# Shaping a minibinder for an HTH cro/C1-type protein

A tryptophan projects from a helix toward a small sheet, with arginines nearby. It marks our site on the target, an HTH cro/C1-type domain-containing protein from Pseudomonadota.

Target sequence: MARRTVFTRQADGAVLRRIVRADGTVERKQHIPAKQWEIAAARAGTGLSQERFARLLGVSKRTLQEWEQGRKRPSGAARVLLKIAARQPEVLLKYAA

Starting minibinder, 81 residues: MPLEIELDEEKFKSPKKAKEYMKEIAEQIKKQNLSEEERKARFEEYLEAIFFIFTEYNGGKDSDKFQEVMKALRDYAEELQ

Predicted structure:
Amino acid sequence: MARRTVFTRQADGAVLRRIVRADGTVERKQHIPAKQWEIAAARAGTGLSQERFARLLGVSKRTLQEWEQGRKRPSGAARVLLKIAARQPEVLLKYAA
Amino acid sequence: MPLEIELDEEKFKSPKKAKEYMKEIAEQIKKQNLSEEERKARFEEYLEAIFFIFTEYNGGKDSDKFQEVMKALRDYAEELQ
């Protein structure tokens, strides 16, 4: 089996990513805070590109990129929209046009 | 939150391979003894993991390759509905 990535959800909602070599050894580990993971998960729920999702949230594409990389945290209003995107993406997609 | 997601990142290097791999994952989920709601949630967890992998590509920016894979995955998700 080729090199693979394994994601494991932690009790606090964070995600541990392990990159595993073909021989079964762990090449790299990465701890992903829950709040960072949730941003990628929210966009995945909509299926939108960074540009379109940023527009939907009323932020710049650069701001969204910084959120997804964990360099900045979303504002209060954006956090509400992110929760809706994760749970009921169809509600937001009505306004994505 | 008892979840492990295993992905072969090489499968996402082209839109065609990514779509075939996601079909494979969906079939594996279908064979599990899960409710329709549980199968849907499981598939969404895979999509979440794939989206996260792509946030790391090209310094955290969308790329042409990522957009091609995204298009394939969106087309496949639409076919399932």

Every structure and binding outcome here is a computational estimate, and none has been measured.

The binder pairs its strand with a target strand, rests its second helix against target F7 and W37, and reaches target Q50 with the following loop. Residues belong to the binder unless marked as the target's. Each variant is made from and compared with the current lead, initially the starting design.

## E4->R, F51->Y, K61->R

Problem: What follows from E4->R in the strand, F51->Y in helix 2 and K61->R in the loop?

Solution: Predicted affinity holds steady, and the lead stays. Position 4 loses its salt bridge to target R18 but still touches target V6. Tyrosine packs against target R43 and A44 as phenylalanine does, while R61 only grazes target Q65.

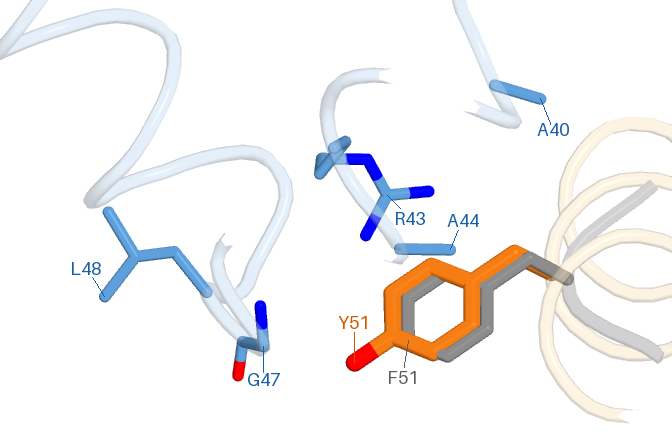
F51->Y beside target R43 and A44, with the old side chain gray, the new one orange and target residues blue. Only one of the repeated predictions is pictured each time, with dashes for its possible hydrogen bonds; the discussion ignores those that don't recur across predictions.

## L7->I, D8->K, E48->K

Problem: How do L7->I and D8->K, at the strand's end, fare with E48->K in helix 2?

Solution: Computed binding goes down, so none is kept. I7 preserves the backbone pairing and position 8 remains peripheral. K48 loses the salt bridge to target R9 and the packing against target W37, making that charge reversal the likeliest cause.

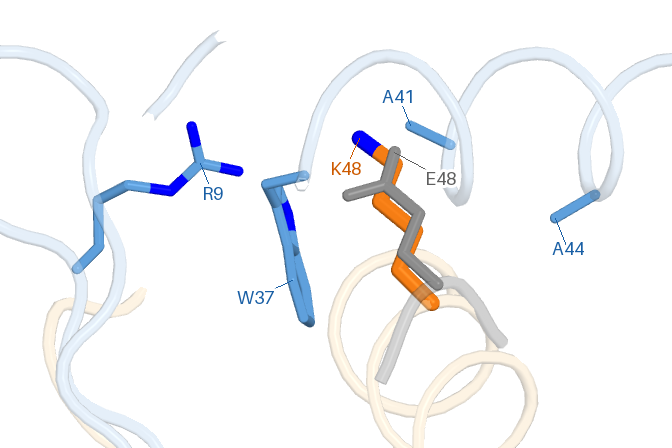
E48->K with target R9, W37 and A41.

## E6->Y, I53->Y, K61->L

Problem: Suppose the strand takes E6->Y, helix 2 I53->Y and the loop K61->L. What then?

Solution: The modelled interface deteriorates sharply, and the variant is dropped. In the lead, E6 pairs with target R4, I53 touches target F7 and K61 touches target Q65. The variant cannot be placed reliably, so there are no new contacts to explain the result.

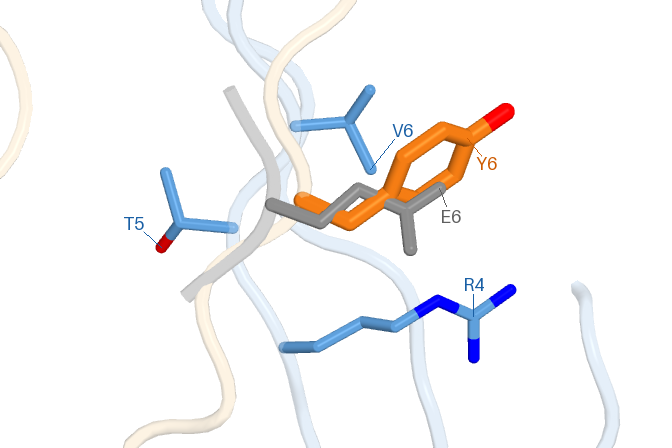
E6->Y with target R4, T5 and V6.

## F52->L

Problem: What does F52->L do on its own in helix 2?

Solution: Predicted affinity falls steeply, and F52 stays. Its ring lies among target F7, I32, W37 and A40. Leucine no longer reaches target A40, and T55 loses its hydrogen bond to target Q69. This hydrophobic pocket seems to need the larger, flatter side chain.

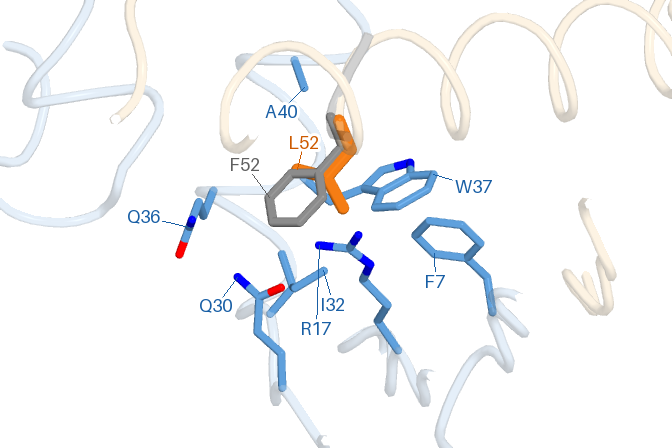
F52->L among target F7, I32, W37 and A40.

## S63->P

Problem: What happens when S63->P constrains the loop before helix 3?

Solution: Computed binding is little changed, and serine remains. Unlike serine, proline packs against target Q50, but hydrogen bonds from G60 and D62 to that residue disappear. Gain and loss may cancel.

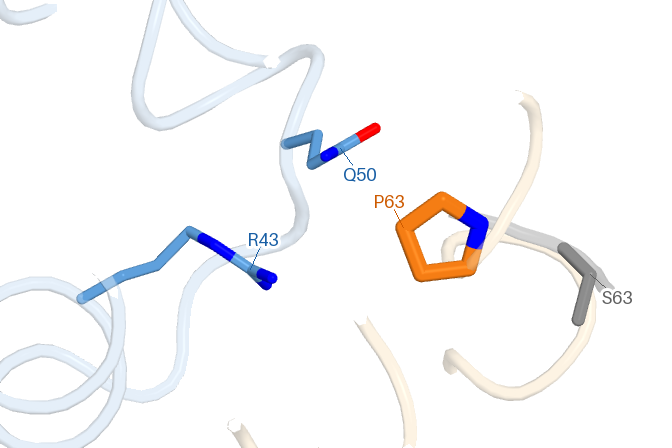
S63->P near target R43 and Q50, with the old binder overlaid on the new pose.

## F51->V

Problem: How does helix 2 respond to F51->V?

Solution: The modelled interface is about as good as before, leaving the lead in place. Valine keeps the contact with target A44 and trades target R43 for A40. A ring appears optional here.

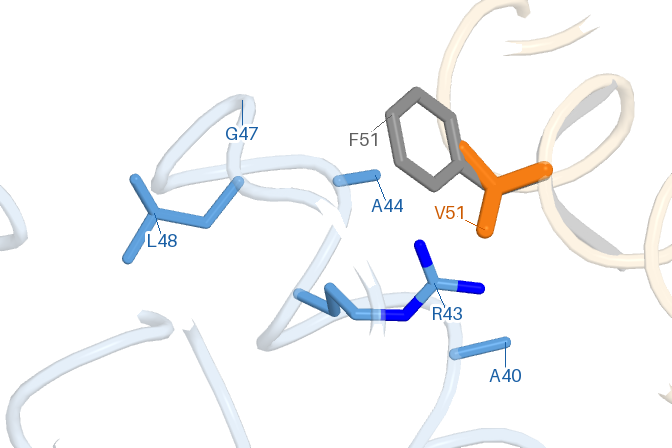
F51->V with target A40, R43 and A44.

## E45->F

Problem: What would you expect from E45->F, an acid turned aromatic in helix 2?

Solution: Predicted affinity rises, and this variant becomes the current lead. Glutamate has no stable partner, whereas phenylalanine meets target F7, T8, R9, V15 and W37. The ring probably helps by covering a largely hydrophobic patch between the target's sheet and helix.

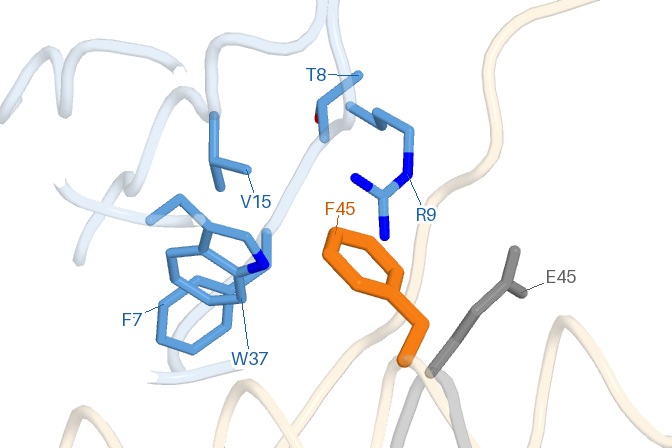
E45->F among target F7, T8, R9, V15 and W37.

## M1->N, A41->E, Q67->L

Problem: What comes of M1->N at the terminus, A41->E in helix 2 and Q67->L in helix 3?

Solution: Computed binding goes up, and all three are carried forward. Positions 1 and 41 make no lasting contact before or after, and leucine rests on target S49 as glutamine does. The contacts do not explain this gain.

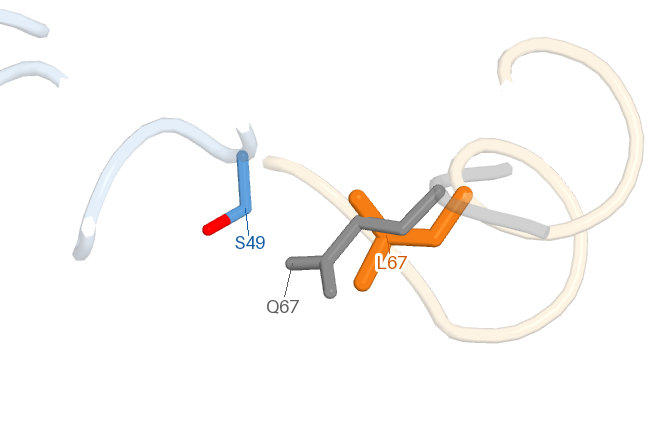
Q67->L beside target S49.

## D62->E

Problem: Does lengthening a loop acid with D62->E matter?

Solution: Predicted affinity barely moves, so D62 stays. Glutamate preserves the salt bridge to target R43 and the hydrogen bonds to target Q50. Either acid seems to serve.

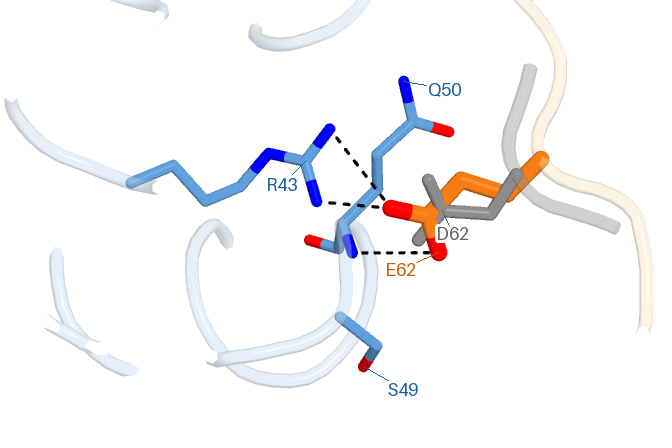
D62->E with target R43, S49 and Q50.

## L7->A, F45->L, D62->L

Problem: Where do L7->A, F45->L and D62->L, spanning strand, helix and loop, take us?

Solution: They are predicted to impair binding severely and are discarded. A7 keeps its backbone bond but loses target F7. Of the patch under F45, leucine retains only target W37. L62 gives up the bonds to target R43 and Q50. Any of these losses could contribute.

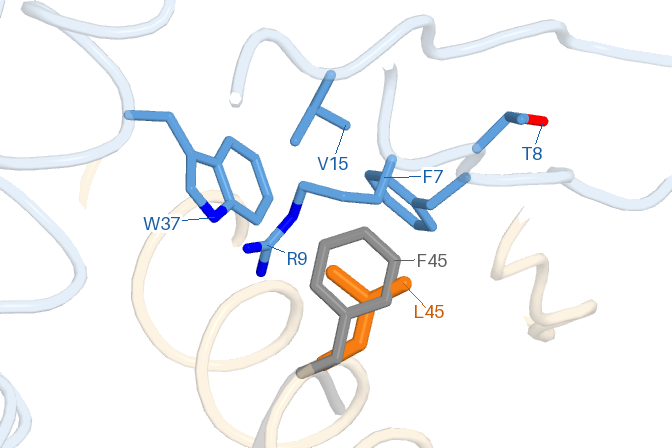
F45->L with target F7, R9, V15 and W37.

## L7->R, D8->Q, F45->R

Problem: What about L7->R and D8->Q at the strand's end, plus F45->R in helix 2?

Solution: The modelled interface deteriorates, and the lead stands. The binder shifts, with I5 now pairing with target T5 instead of target F7. R7 loses the strand contacts of L7, and R45 leaves its patch to sit near the like-charged target R87. Arginine plausibly suits neither hydrophobic position.

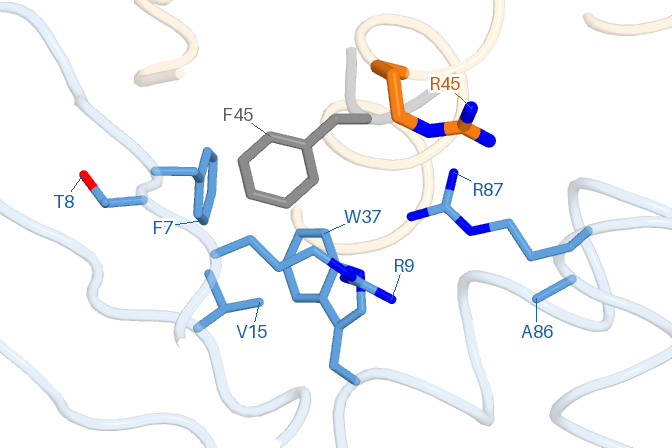
F45->R with target F7, V15, W37 and R87.

## E48->Y, F66->W, L67->D

Problem: How does E48->Y in helix 2 combine with F66->W and L67->D in helix 3?

Solution: Predicted affinity falls, so we set them aside. Tyrosine still packs against target W37 and A41 but loses the salt bridge to target R9, which E41 takes up. D67 largely lets go of target S49, and position 66 stays marginal. The cost may lie at 48, 67 or both.

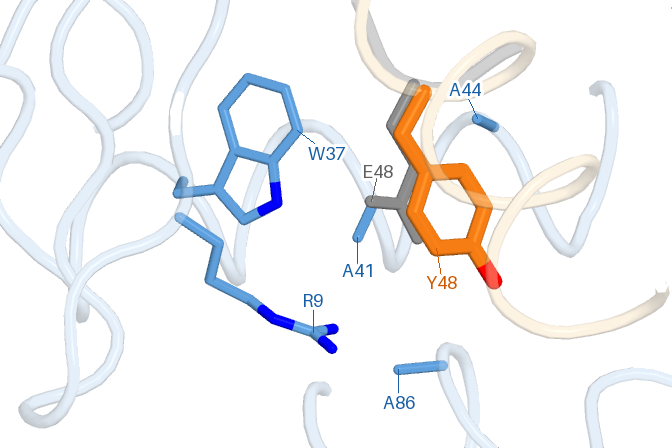
E48->Y with target R9, W37, A41 and A44.

## F45->M, F51->L, S63->P

Problem: Take F45->M and F51->L in helix 2, with S63->P in the loop. What is your guess?

Solution: Computed binding goes down, and the lead is retained. M45 reaches target F7, T8 and R9 but misses target V15 and W37. L51 keeps its packing, and P63 finds no steady partner. Since F51->V and S63->P are each neutral in the starting design, suspicion falls on methionine.

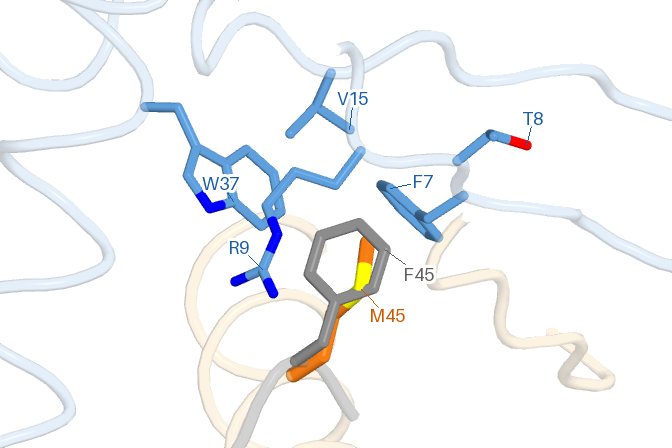
F45->M with target F7, T8, R9, V15 and W37.

## A49->G, K61->V, F66->M

Problem: What is the effect of A49->G in helix 2, K61->V in the loop and F66->M in helix 3?

Solution: The modelled interface improves, giving a new lead with all three. Glycine mostly surrenders alanine's contacts with target F7 and W37, while F52 gains target F7, Q36 and A40. Positions 61 and 66 hardly engage either way. Removing a methyl may let F52 settle in, outweighing polar contacts lost by E9 and E56, but no variant isolates this.

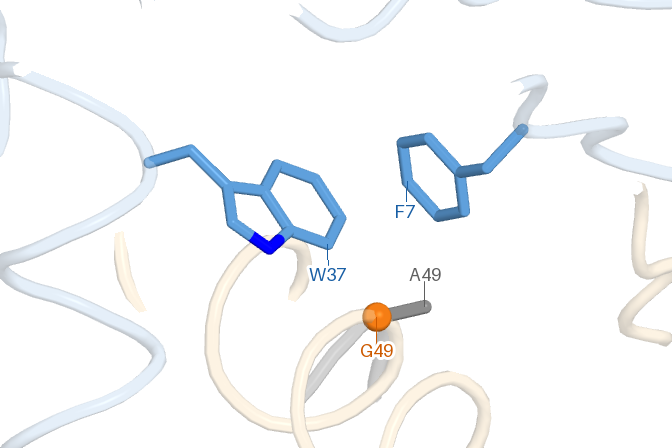
A49->G beside target F7 and W37.

## F52->I

Problem: In this setting, how does the branched side chain of F52->I fare in helix 2?

Solution: It is predicted to impair binding, and we keep phenylalanine. Isoleucine holds target W37 and A40 but loses target F7, I32 and Q36. Like leucine, it seems too small to span the pocket.

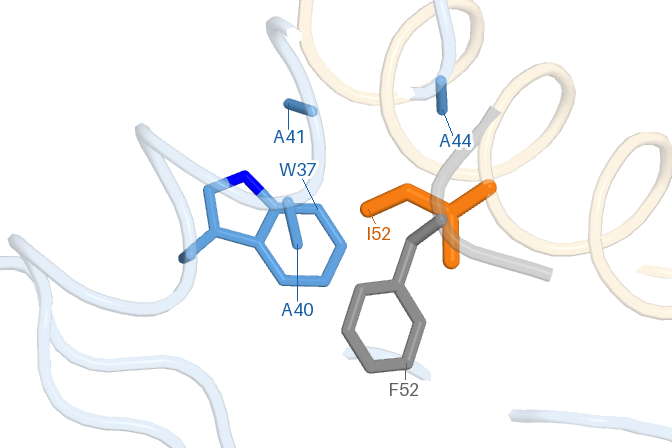
F52->I near target W37 and A40, with the old binder overlaid on the new pose.

## L3->I, G60->E, M70->L

Problem: What do L3->I before the strand, G60->E in the loop and M70->L in helix 3 bring?

Solution: Computed binding goes far down, and none survives. I3 keeps its backbone bond to target R9, and position 70 loses only glancing contacts. E60 trades glycine's backbone bond to target Q50 for a salt bridge to target K61, while D62 loses its bridge to target R43. The loop may depend on a shape that glycine permits.

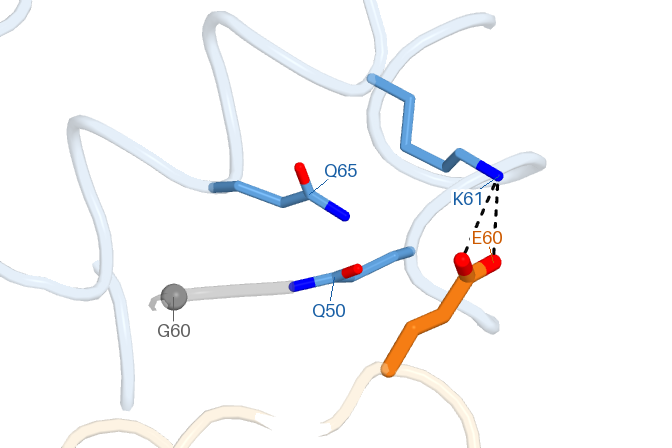
G60->E near target Q50, K61 and Q65, with the old binder overlaid on the new pose.

## D62->R

Problem: What if D62->R reverses a charge in the loop?

Solution: Predicted affinity falls sharply, so aspartate remains. Arginine loses the hold on target R43 and Q50, and G60 and L67 lose contacts too. Repulsion from target R43 is a likely reason, consistent with the tolerance for glutamate here.

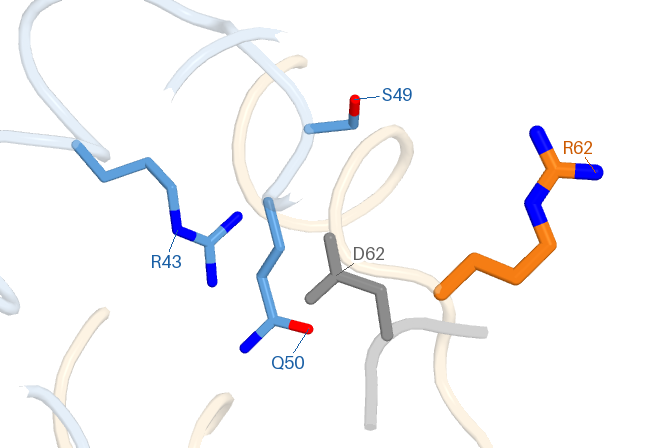
D62->R with target R43, S49 and Q50.

## I5->V, E6->V, D75->K

Problem: How do I5->V and E6->V in the strand play out with D75->K in helix 3?

Solution: Computed binding stays level, and the lead is unchanged. V5 keeps its pairing and packing with target F7. V6 still touches target R4 and V6, without the salt bridge, and position 75 stays out of the interface. Valine's preference for strands may offset the lost charge pair.

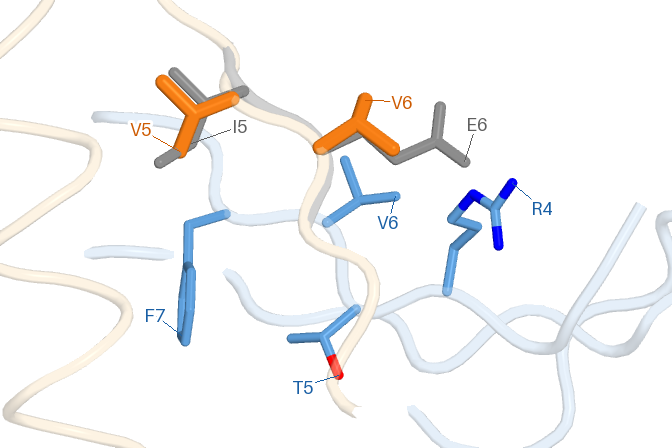
E6->V and I5->V along target R4, T5, V6 and F7.

## What this target wants

The best design overall carries M1->N, A41->E, E45->F, A49->G, K61->V, F66->M and Q67->L. Its predicted binding is far better than at the start, and its interface is modelled with confidence.

Final sequence: NPLEIELDEEKFKSPKKAKEYMKEIAEQIKKQNLSEEERKERFEFYLEGIFFIFTEYNGGVDSDKMLEVMKALRDYAEELQ

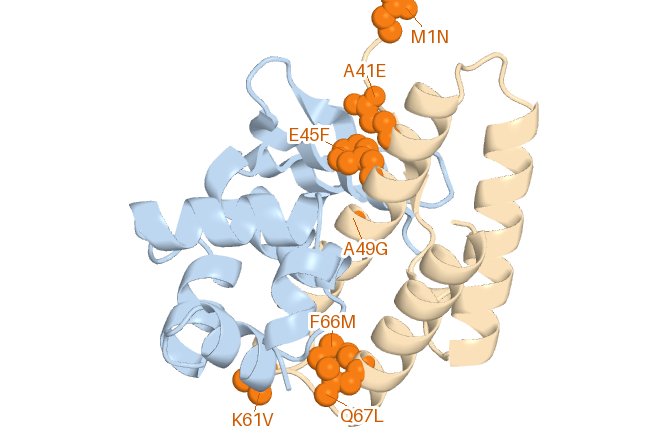
The final complex, with the target pale blue, the binder pale orange and side chains that differ from the start as orange spheres.

The predictions favor an aromatic core: phenylalanines at 45 and 52 against target F7 and W37, perhaps helped by glycine at 49. Beside it, L3, I5 and L7 pair through their backbones with target R9, F7 and T5, while the side chains at 4, 5 and 6 tolerate some change, as does 51.

Around that core, they favor an acid at 62 for target R43 and probably one at 48 for target R9, with glycine at 60 likely helping the loop hold target Q50. They argue against smaller aliphatic residues at 52 and a positive charge at 62. Less directly, from combined mutations, they also discourage replacing F45, E48 or G60.